Q: The target is a bacterial HTH merR-type domain-containing protein, with this sequence: MDIKKLYYSIGEVSKMTGLKQYVLRYWETEFKQLKPQKNRSGNRTYRQADIDTILTIKSLLYDKKFTIVGARKQLNSGVEGMGDGEEGSTSSGMSEKQKTALGEIKEELQKILDIIAE

The starting nanobody is: EVQLLESGGGLVQPGGSLRLSCAASGFTFSKSWMSWVRQAPGKGPEWVSAINKDGDGGDYADSVKGRFTISRDNSKNTLYLQMNSLRAEDTAVYYCAKIVFDPPPYFEYRGQGTLVTVSS

Computed backbone of the complex, before any changes:
Amino acid sequence: MDIKKLYYSIGEVSKMTGLKQYVLRYWETEFKQLKPQKNRSGNRTYRQADIDTILTIKSLLYDKKFTIVGARKQLNSGVEGMGDGEEGSTSSGMSEKQKTALGEIKEELQKILDIIAE
Amino acid sequence: EVQLLESGGGLVQPGGSLRLSCAASGFTFSKSWMSWVRQAPGKGPEWVSAINKDGDGGDYADSVKGRFTISRDNSKNTLYLQMNSLRAEDTAVYYCAKIVFDPPPYFEYRGQGTLVTVSS
Repeated sequence: MDIKKLYYSIGEVSKMTGLKQYVLRYWETEFKQLKPQKNRSGNRTYRQADIDTILTIKSLLYDKKFTIVGARKQLNSGVEGMGDGEEGSTSSGMSEKQKTALGEIKEELQKILDIIAE
Repeated sequence: EVQLLESGGGLVQPGGSLRLSCAASGFTFSKSWMSWVRQAPGKGPEWVSAINKDGDGGDYADSVKGRFTISRDNSKNTLYLQMNSLRAEDTAVYYCAKIVFDPPPYFEYRGQGTLVTVSS
């Protein structure tokens, strides 16, 4: 059994998850389930449960190709979310990846059109 | 129209300092997370630093940590990068960018950039 740290700094979590610190801070603002405690100096301290939440969010967004809105809904809804264990295998081949990518392309094109039109 | 105008670059000797500025218009600056990205000659873009919308802390690439400080003034719609202890490897065109948090996040930059040359 490996010795397990009780608390991790944002820098350590960034290395462990492969996510930049600004991404972790942004996810705090978008996902109510991610609320690491702060120490007396105001620095974030992460527990294993926080890291597990981050990894779940990462899987939803990067592996399963959910939008942030979709991932938030998945984490908040027990019934429609259809638990992580139950849906994990079915989510790996989702056609929703193409729908999400198309939505992102469409939104980016609109931004370009707005710039040109001004 | 989104506009980002970088300034403050120039020629400095190693160990010197520069302060870059970025004037933003055409979007709600105070609601946007901002970043500095640089591109050295013959290389691809490299993320340098990011700051949240409120300006209460920055995130930095390891290569600049402790030497560069990102800041912002929302009343002036301006982003800043204080660069100290400059090194030859900091030579690059520096771009101000808005962060788009689509997964994966990316940087939206529109300016010409400002050239920083660190040479003895």

A: The structures and binding outcomes discussed here are all computed predictions, with no affinity measurements behind them.

Q: Numbering straight along each chain, what do the swaps F101D and P103E do in the nanobody's CDR3?

A: Together they are expected to reduce affinity. In the starting design, the binder's Phe101 rests against the target's Tyr22 and Tyr26, and its Pro103 against the target's Leu61 and Tyr62. The variant cannot be placed reliably on the target. Carboxylates probably suit this aromatic and aliphatic surface poorly, though neither swap can be blamed alone.

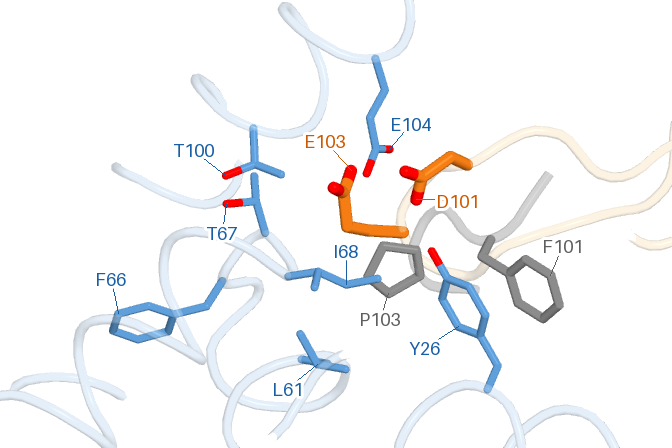
F101D and P103E are overlaid on the earlier pose, with old side chains in gray, new ones in orange and target residues, including Tyr26, Leu61 and Ile68, in blue. These views use one predicted model apiece and draw its polar contacts as dashes; some don't hold up in repeat predictions, and the text doesn't count them.

Q: What about D59S, in CDR2?

A: Predicted affinity falls relative to the start. The binder's Asp59 lies against the target's Gln21 and Tyr22 and hydrogen-bonds to their backbone. Serine is shorter and uncharged, so it may fail to make those bonds, but there is no dependable pose to confirm that.

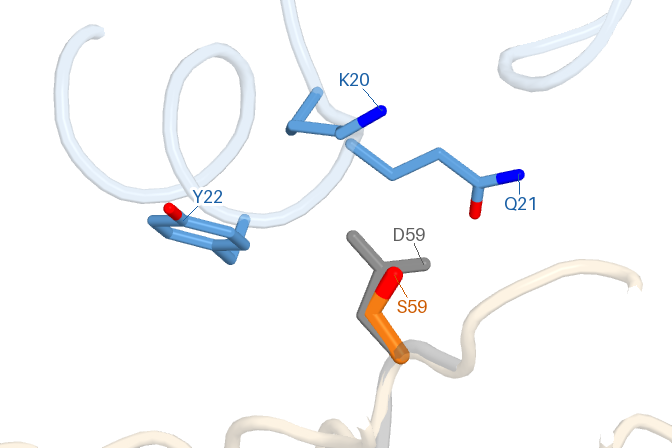
D59S is overlaid on the earlier pose beside the target's Lys20, Gln21 and Tyr22.

Q: How does I99L fare in CDR3?

A: It gives a poorer predicted binder than the start. The binder's Ile99 touches the target's Tyr22, and with leucine the docking becomes uncertain. The two side chains are equal in size but branch at different carbons, which suggests that shape matters here as well as hydrophobicity.

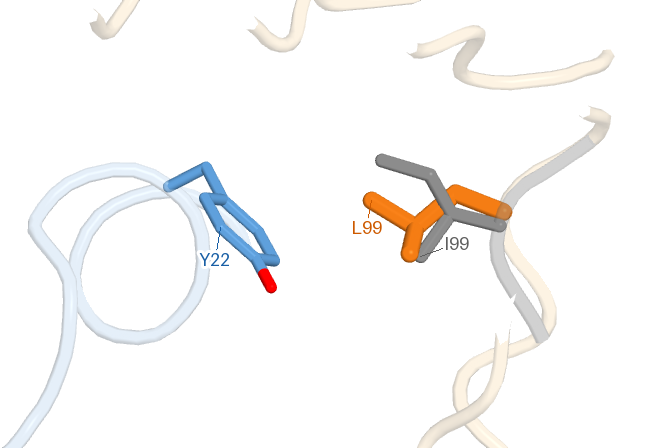
I99L is shown on the earlier pose with the target's Tyr22.

Q: And F101L, in the same loop?

A: This variant is less likely to bind than the start, by the model, and has no well-defined pose. Leucine keeps the position nonpolar but lacks the flat ring that the binder's Phe101 sets against the target's Tyr22 and Tyr26. That aromatic packing may be hard to replace.

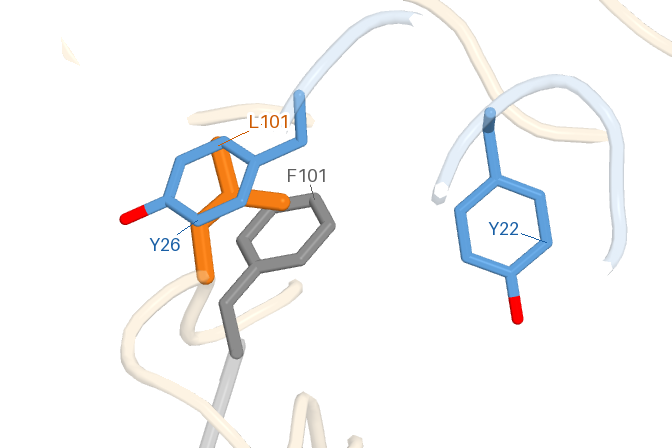
F101L is shown on the earlier pose with the target's Tyr22 and Tyr26.

Q: What happens with P103L?

A: The modelled interface deteriorates, so the start is still the best design so far. Leucine could in principle cover the target's Leu61 and Tyr62, as the binder's Pro103 does, yet no reliable arrangement emerges. It may give up proline's backbone constraint without adding enough packing in return.

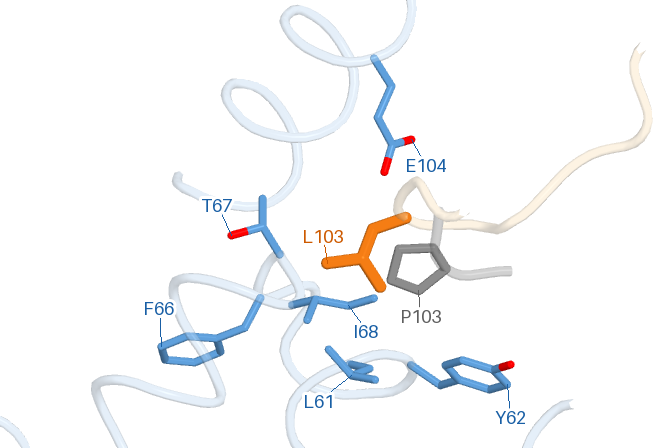
P103L is overlaid on the earlier pose near the target's Leu61, Tyr62 and Ile68.

Q: What does P105K do, further along CDR3?

A: It is expected to reduce affinity. The binder's Pro105 only grazes the target's Val23 and Tyr62, and the lysine variant cannot be positioned with confidence, so contacts explain little. Proline may help to hold the loop's shape.

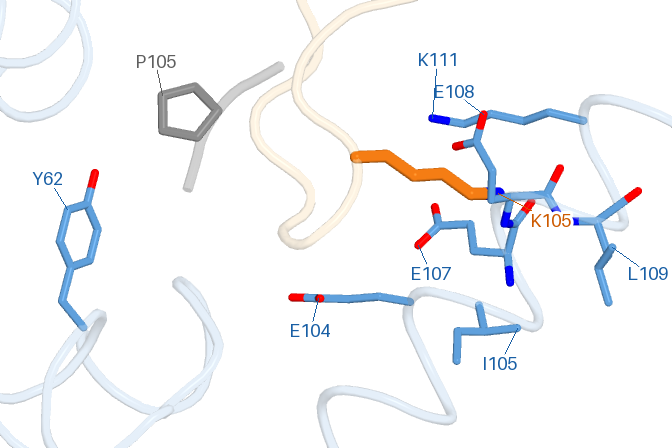
P105K is overlaid on the earlier pose with target residues including Tyr62, Glu104 and Glu108.

Q: Back in CDR2, how does D59Y compare?

A: Predicted affinity falls below that of the start, and the binding mode is uncertain. Tyrosine puts a bulky, neutral ring where a compact carboxylate bonded to the backbone of the target's Gln21 and Tyr22. Since serine also does worse, losing the carboxylate is a likelier cause than size alone.

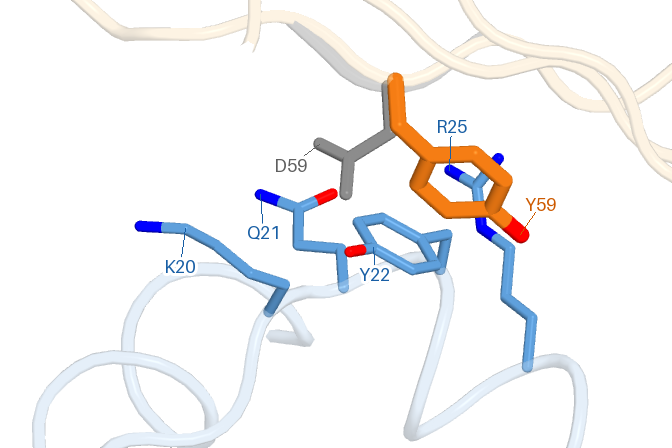
D59Y is shown on the earlier pose with the target's Lys20, Gln21, Tyr22 and Arg25.

Q: What if I99L is combined with F107I?

A: The pair makes a poorer predicted binder than the start. The binder's Ile99 and Phe107, both in CDR3, lean on the target's Tyr22, and changing them may loosen the fit around its ring. No trustworthy pose results. Because I99L is unfavorable alone, the effect of F107I stays unknown.

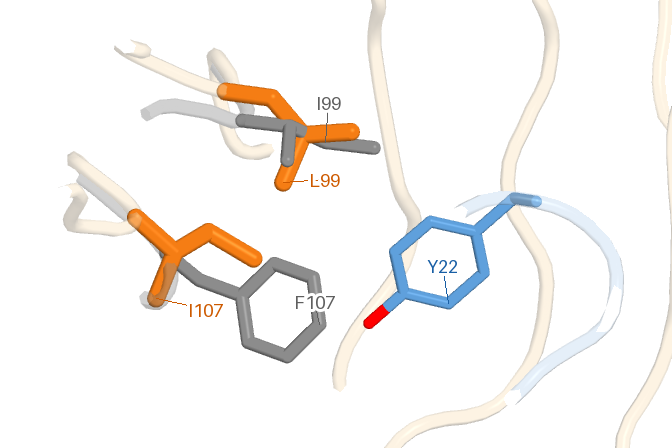
I99L and F107I are overlaid on the earlier pose beside the target's Tyr22.

Q: And W33Y in CDR1, with Y106F in CDR3?

A: By the model, this variant is less likely to bind, and the start remains the best design so far. The binder's Trp33 spans the target's Tyr22, Arg25 and Tyr26, while its Tyr106 has no lasting contact. A smaller ring at 33 might cover less of that patch, but the pose is unresolved and the swaps are not separated here.

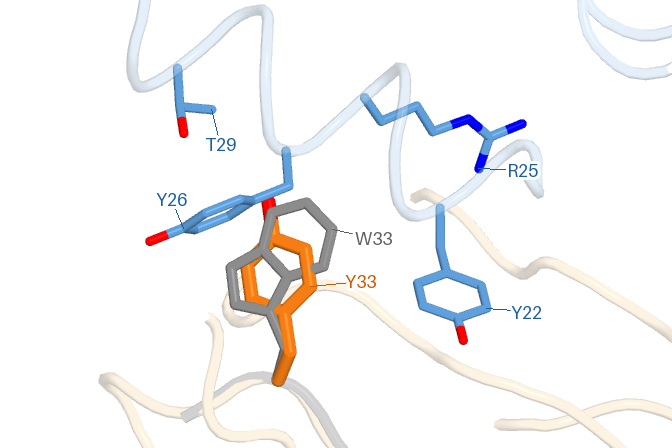
W33Y is shown on the earlier pose with the target's Tyr22, Arg25, Tyr26 and Thr29.

Q: What comes of D102T and P103W, both in CDR3?

A: The modelled interface improves, and this becomes the best design so far. Where proline met only the target's Leu61 and Tyr62, the binder's Trp103 also reaches Tyr26, Trp27 and Ile68. The pose shifts, bringing the binder's Pro104 against the target's Tyr62, and its Pro105 against the target's Tyr22 and Val23.

The broad indole plausibly fills this hydrophobic patch in a way that proline and leucine cannot. Binder position 102 makes no steady contact before or after, but D102T removes a charge and may contribute, so the gain belongs to the pair.

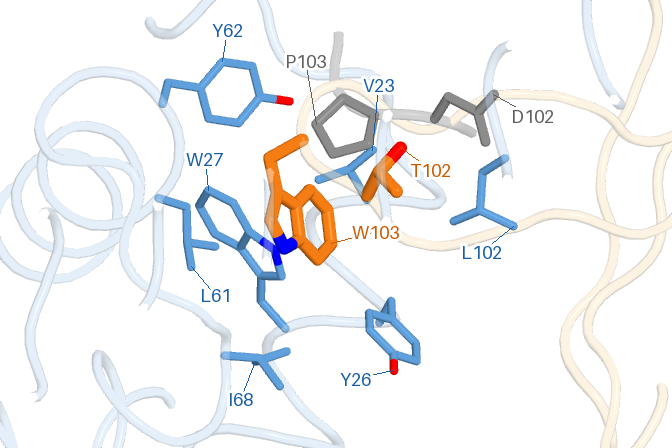
D102T and P103W are shown with target residues including Tyr26, Trp27, Leu61, Tyr62 and Ile68.

Q: With those two swaps kept, what does Y106K do?

A: Predicted affinity rises sharply, and the swap is carried forward. Neither tyrosine nor lysine at this CDR3 position holds a steady contact with the target, so direct contacts do not explain the gain. The pose does move, and an indirect effect of loop shape or charge is possible.

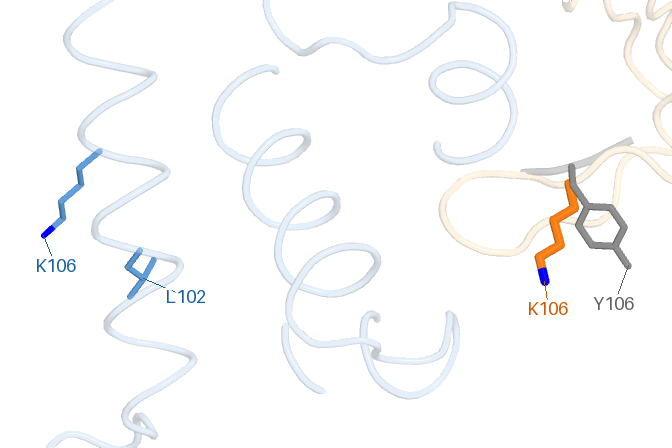
Y106K is shown with the target's Leu102 and Lys106.

Q: How does W103F fare on that background?

A: It is a far poorer predicted binder than the best design so far. In a shifted pose, the binder's Phe103 still meets the target's Leu61, Tyr62 and Ile68, but no longer Tyr26 or Trp27. Tryptophan's larger ring system seems necessary to bridge the whole patch, and it stays.

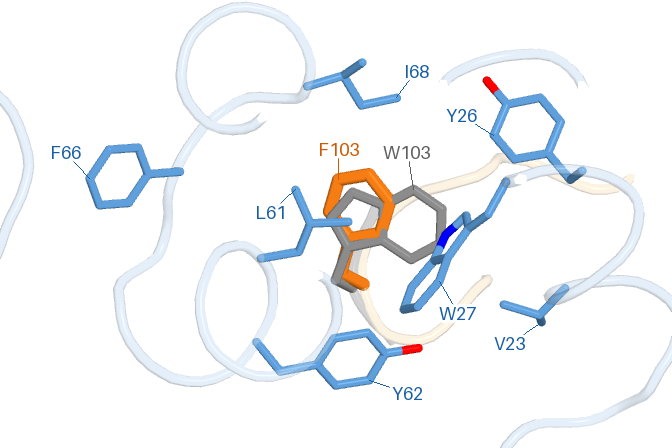
W103F is shown among target residues including Tyr26, Trp27, Leu61, Tyr62 and Ile68.

Q: What about W33Y by itself?

A: The modelled interface deteriorates badly. The binder's Trp33 covers the target's Tyr22, Arg25 and Tyr26, whereas tyrosine keeps only Tyr26. The nanobody also shifts, and its Pro105 loses touch with the target's Val23. The wide indole probably both covers this surface and helps to seat CDR3, so Trp33 is retained.

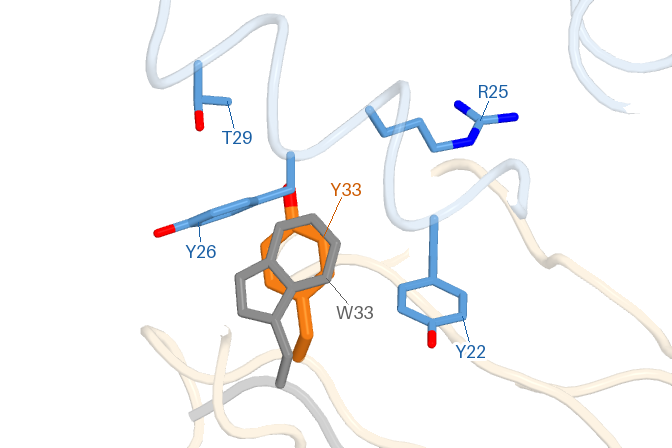
W33Y is shown beside the target's Tyr22, Arg25, Tyr26 and Thr29.

Q: And D59N in CDR2, with F107L in CDR3?

A: These swaps are expected to reduce affinity greatly, and neither is kept. In the best design so far, Asp59 bonds to the backbone of the target's Gln21 and Tyr22, and Phe107 rests on that same tyrosine. The variant gives up both a charge and an aromatic ring and has no convincing pose, so the cost cannot be divided between them.

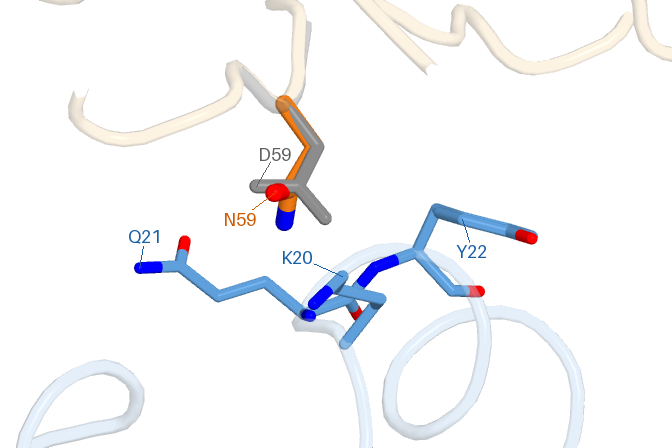
D59N is overlaid on the earlier pose with the target's Lys20, Gln21 and Tyr22.

Q: What does G57E do in CDR2?

A: It is expected to enhance affinity, and it joins the best design so far. The binder's Gly57 hardly reaches the target's Arg25. Glutamate lies along that arginine and forms salt bridges with both it and the target's Arg44. As the pose adjusts, the backbone of the binder's Gly58 gains a hydrogen bond to Arg25. An acidic side chain appears to complement this positive patch well.

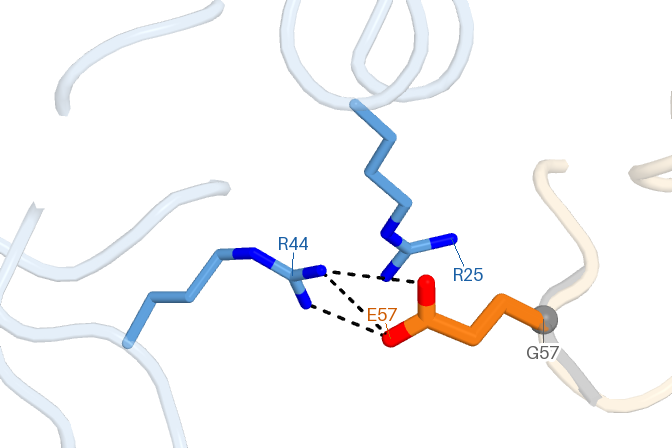
G57E is shown with the target's Arg25 and Arg44, with the earlier binder overlaid on the new pose.

Q: With Glu57 in place, what does D59N do alone?

A: Predicted affinity falls steeply, so aspartate stays. The binder's Asn59 still touches the target's Tyr22, and now lies against and hydrogen-bonds to Arg25, but the backbone bonds to Gln21 and Tyr22 are gone. Asparagine is nearly the size of aspartate, yet it is neutral and trades an acceptor oxygen for a donor group. Along with serine and tyrosine, it suggests that this site needs a carboxylate to accept bonds from backbone amides.

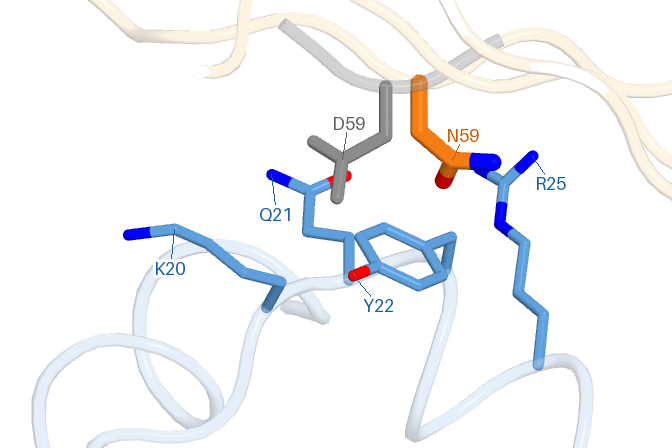
D59N is shown with the target's Lys20, Gln21, Tyr22 and Arg25.

Q: Which design comes out best overall?

A: The one carrying G57E, D102T, P103W and Y106K. It is a far better predicted binder than the start, and its interface is modelled with confidence.

Its sequence is: EVQLLESGGGLVQPGGSLRLSCAASGFTFSKSWMSWVRQAPGKGPEWVSAINKDGDEGDYADSVKGRFTISRDNSKNTLYLQMNSLRAEDTAVYYCAKIVFTWPPKFEYRGQGTLVTVSS

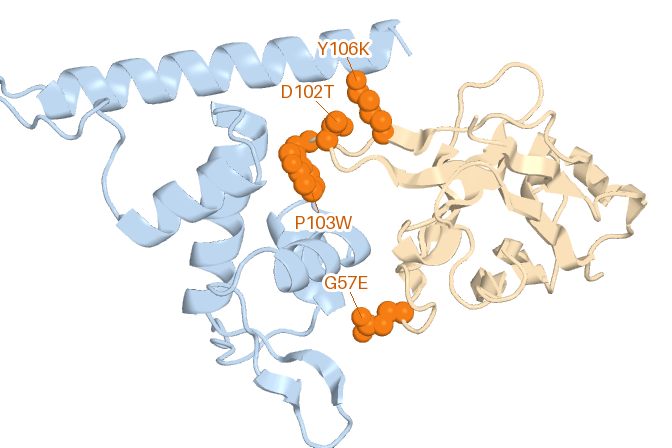
The whole final complex shows the target in pale blue and the binder in pale orange, with side chains that differ from the start as orange spheres.

Q: What does this target want from a binder?

A: The predictions favor a close nonpolar fit around the target's Tyr22, supplied by the binder's Trp33, Trp47, Ala50, Ile99, Phe101 and Pro105, although Trp47 and Ala50 are never varied. They favor tryptophan at binder position 33, across the target's Tyr22, Arg25 and Tyr26, and at 103, across its Tyr26, Trp27, Leu61, Tyr62 and Ile68. They also favor two acidic residues in CDR2: Asp59 for the backbone of the target's Gln21 and Tyr22, and Glu57 for its Arg25 and Arg44. The binder's Lys106 is strongly favored for reasons the contacts do not reveal, while the separate value of Thr102 is unknown.

The changes to avoid, by the model, are smaller rings at binder positions 33 and 103, neutral replacements for Asp59, and a pair of acids at 101 and 103, facing the hydrophobic surface. On the starting design, leucine at 99, 101 or 103 and lysine at 105 are disfavored too. Even swaps that look conservative can lower predicted affinity when they alter the shape or charge that a contact relies on.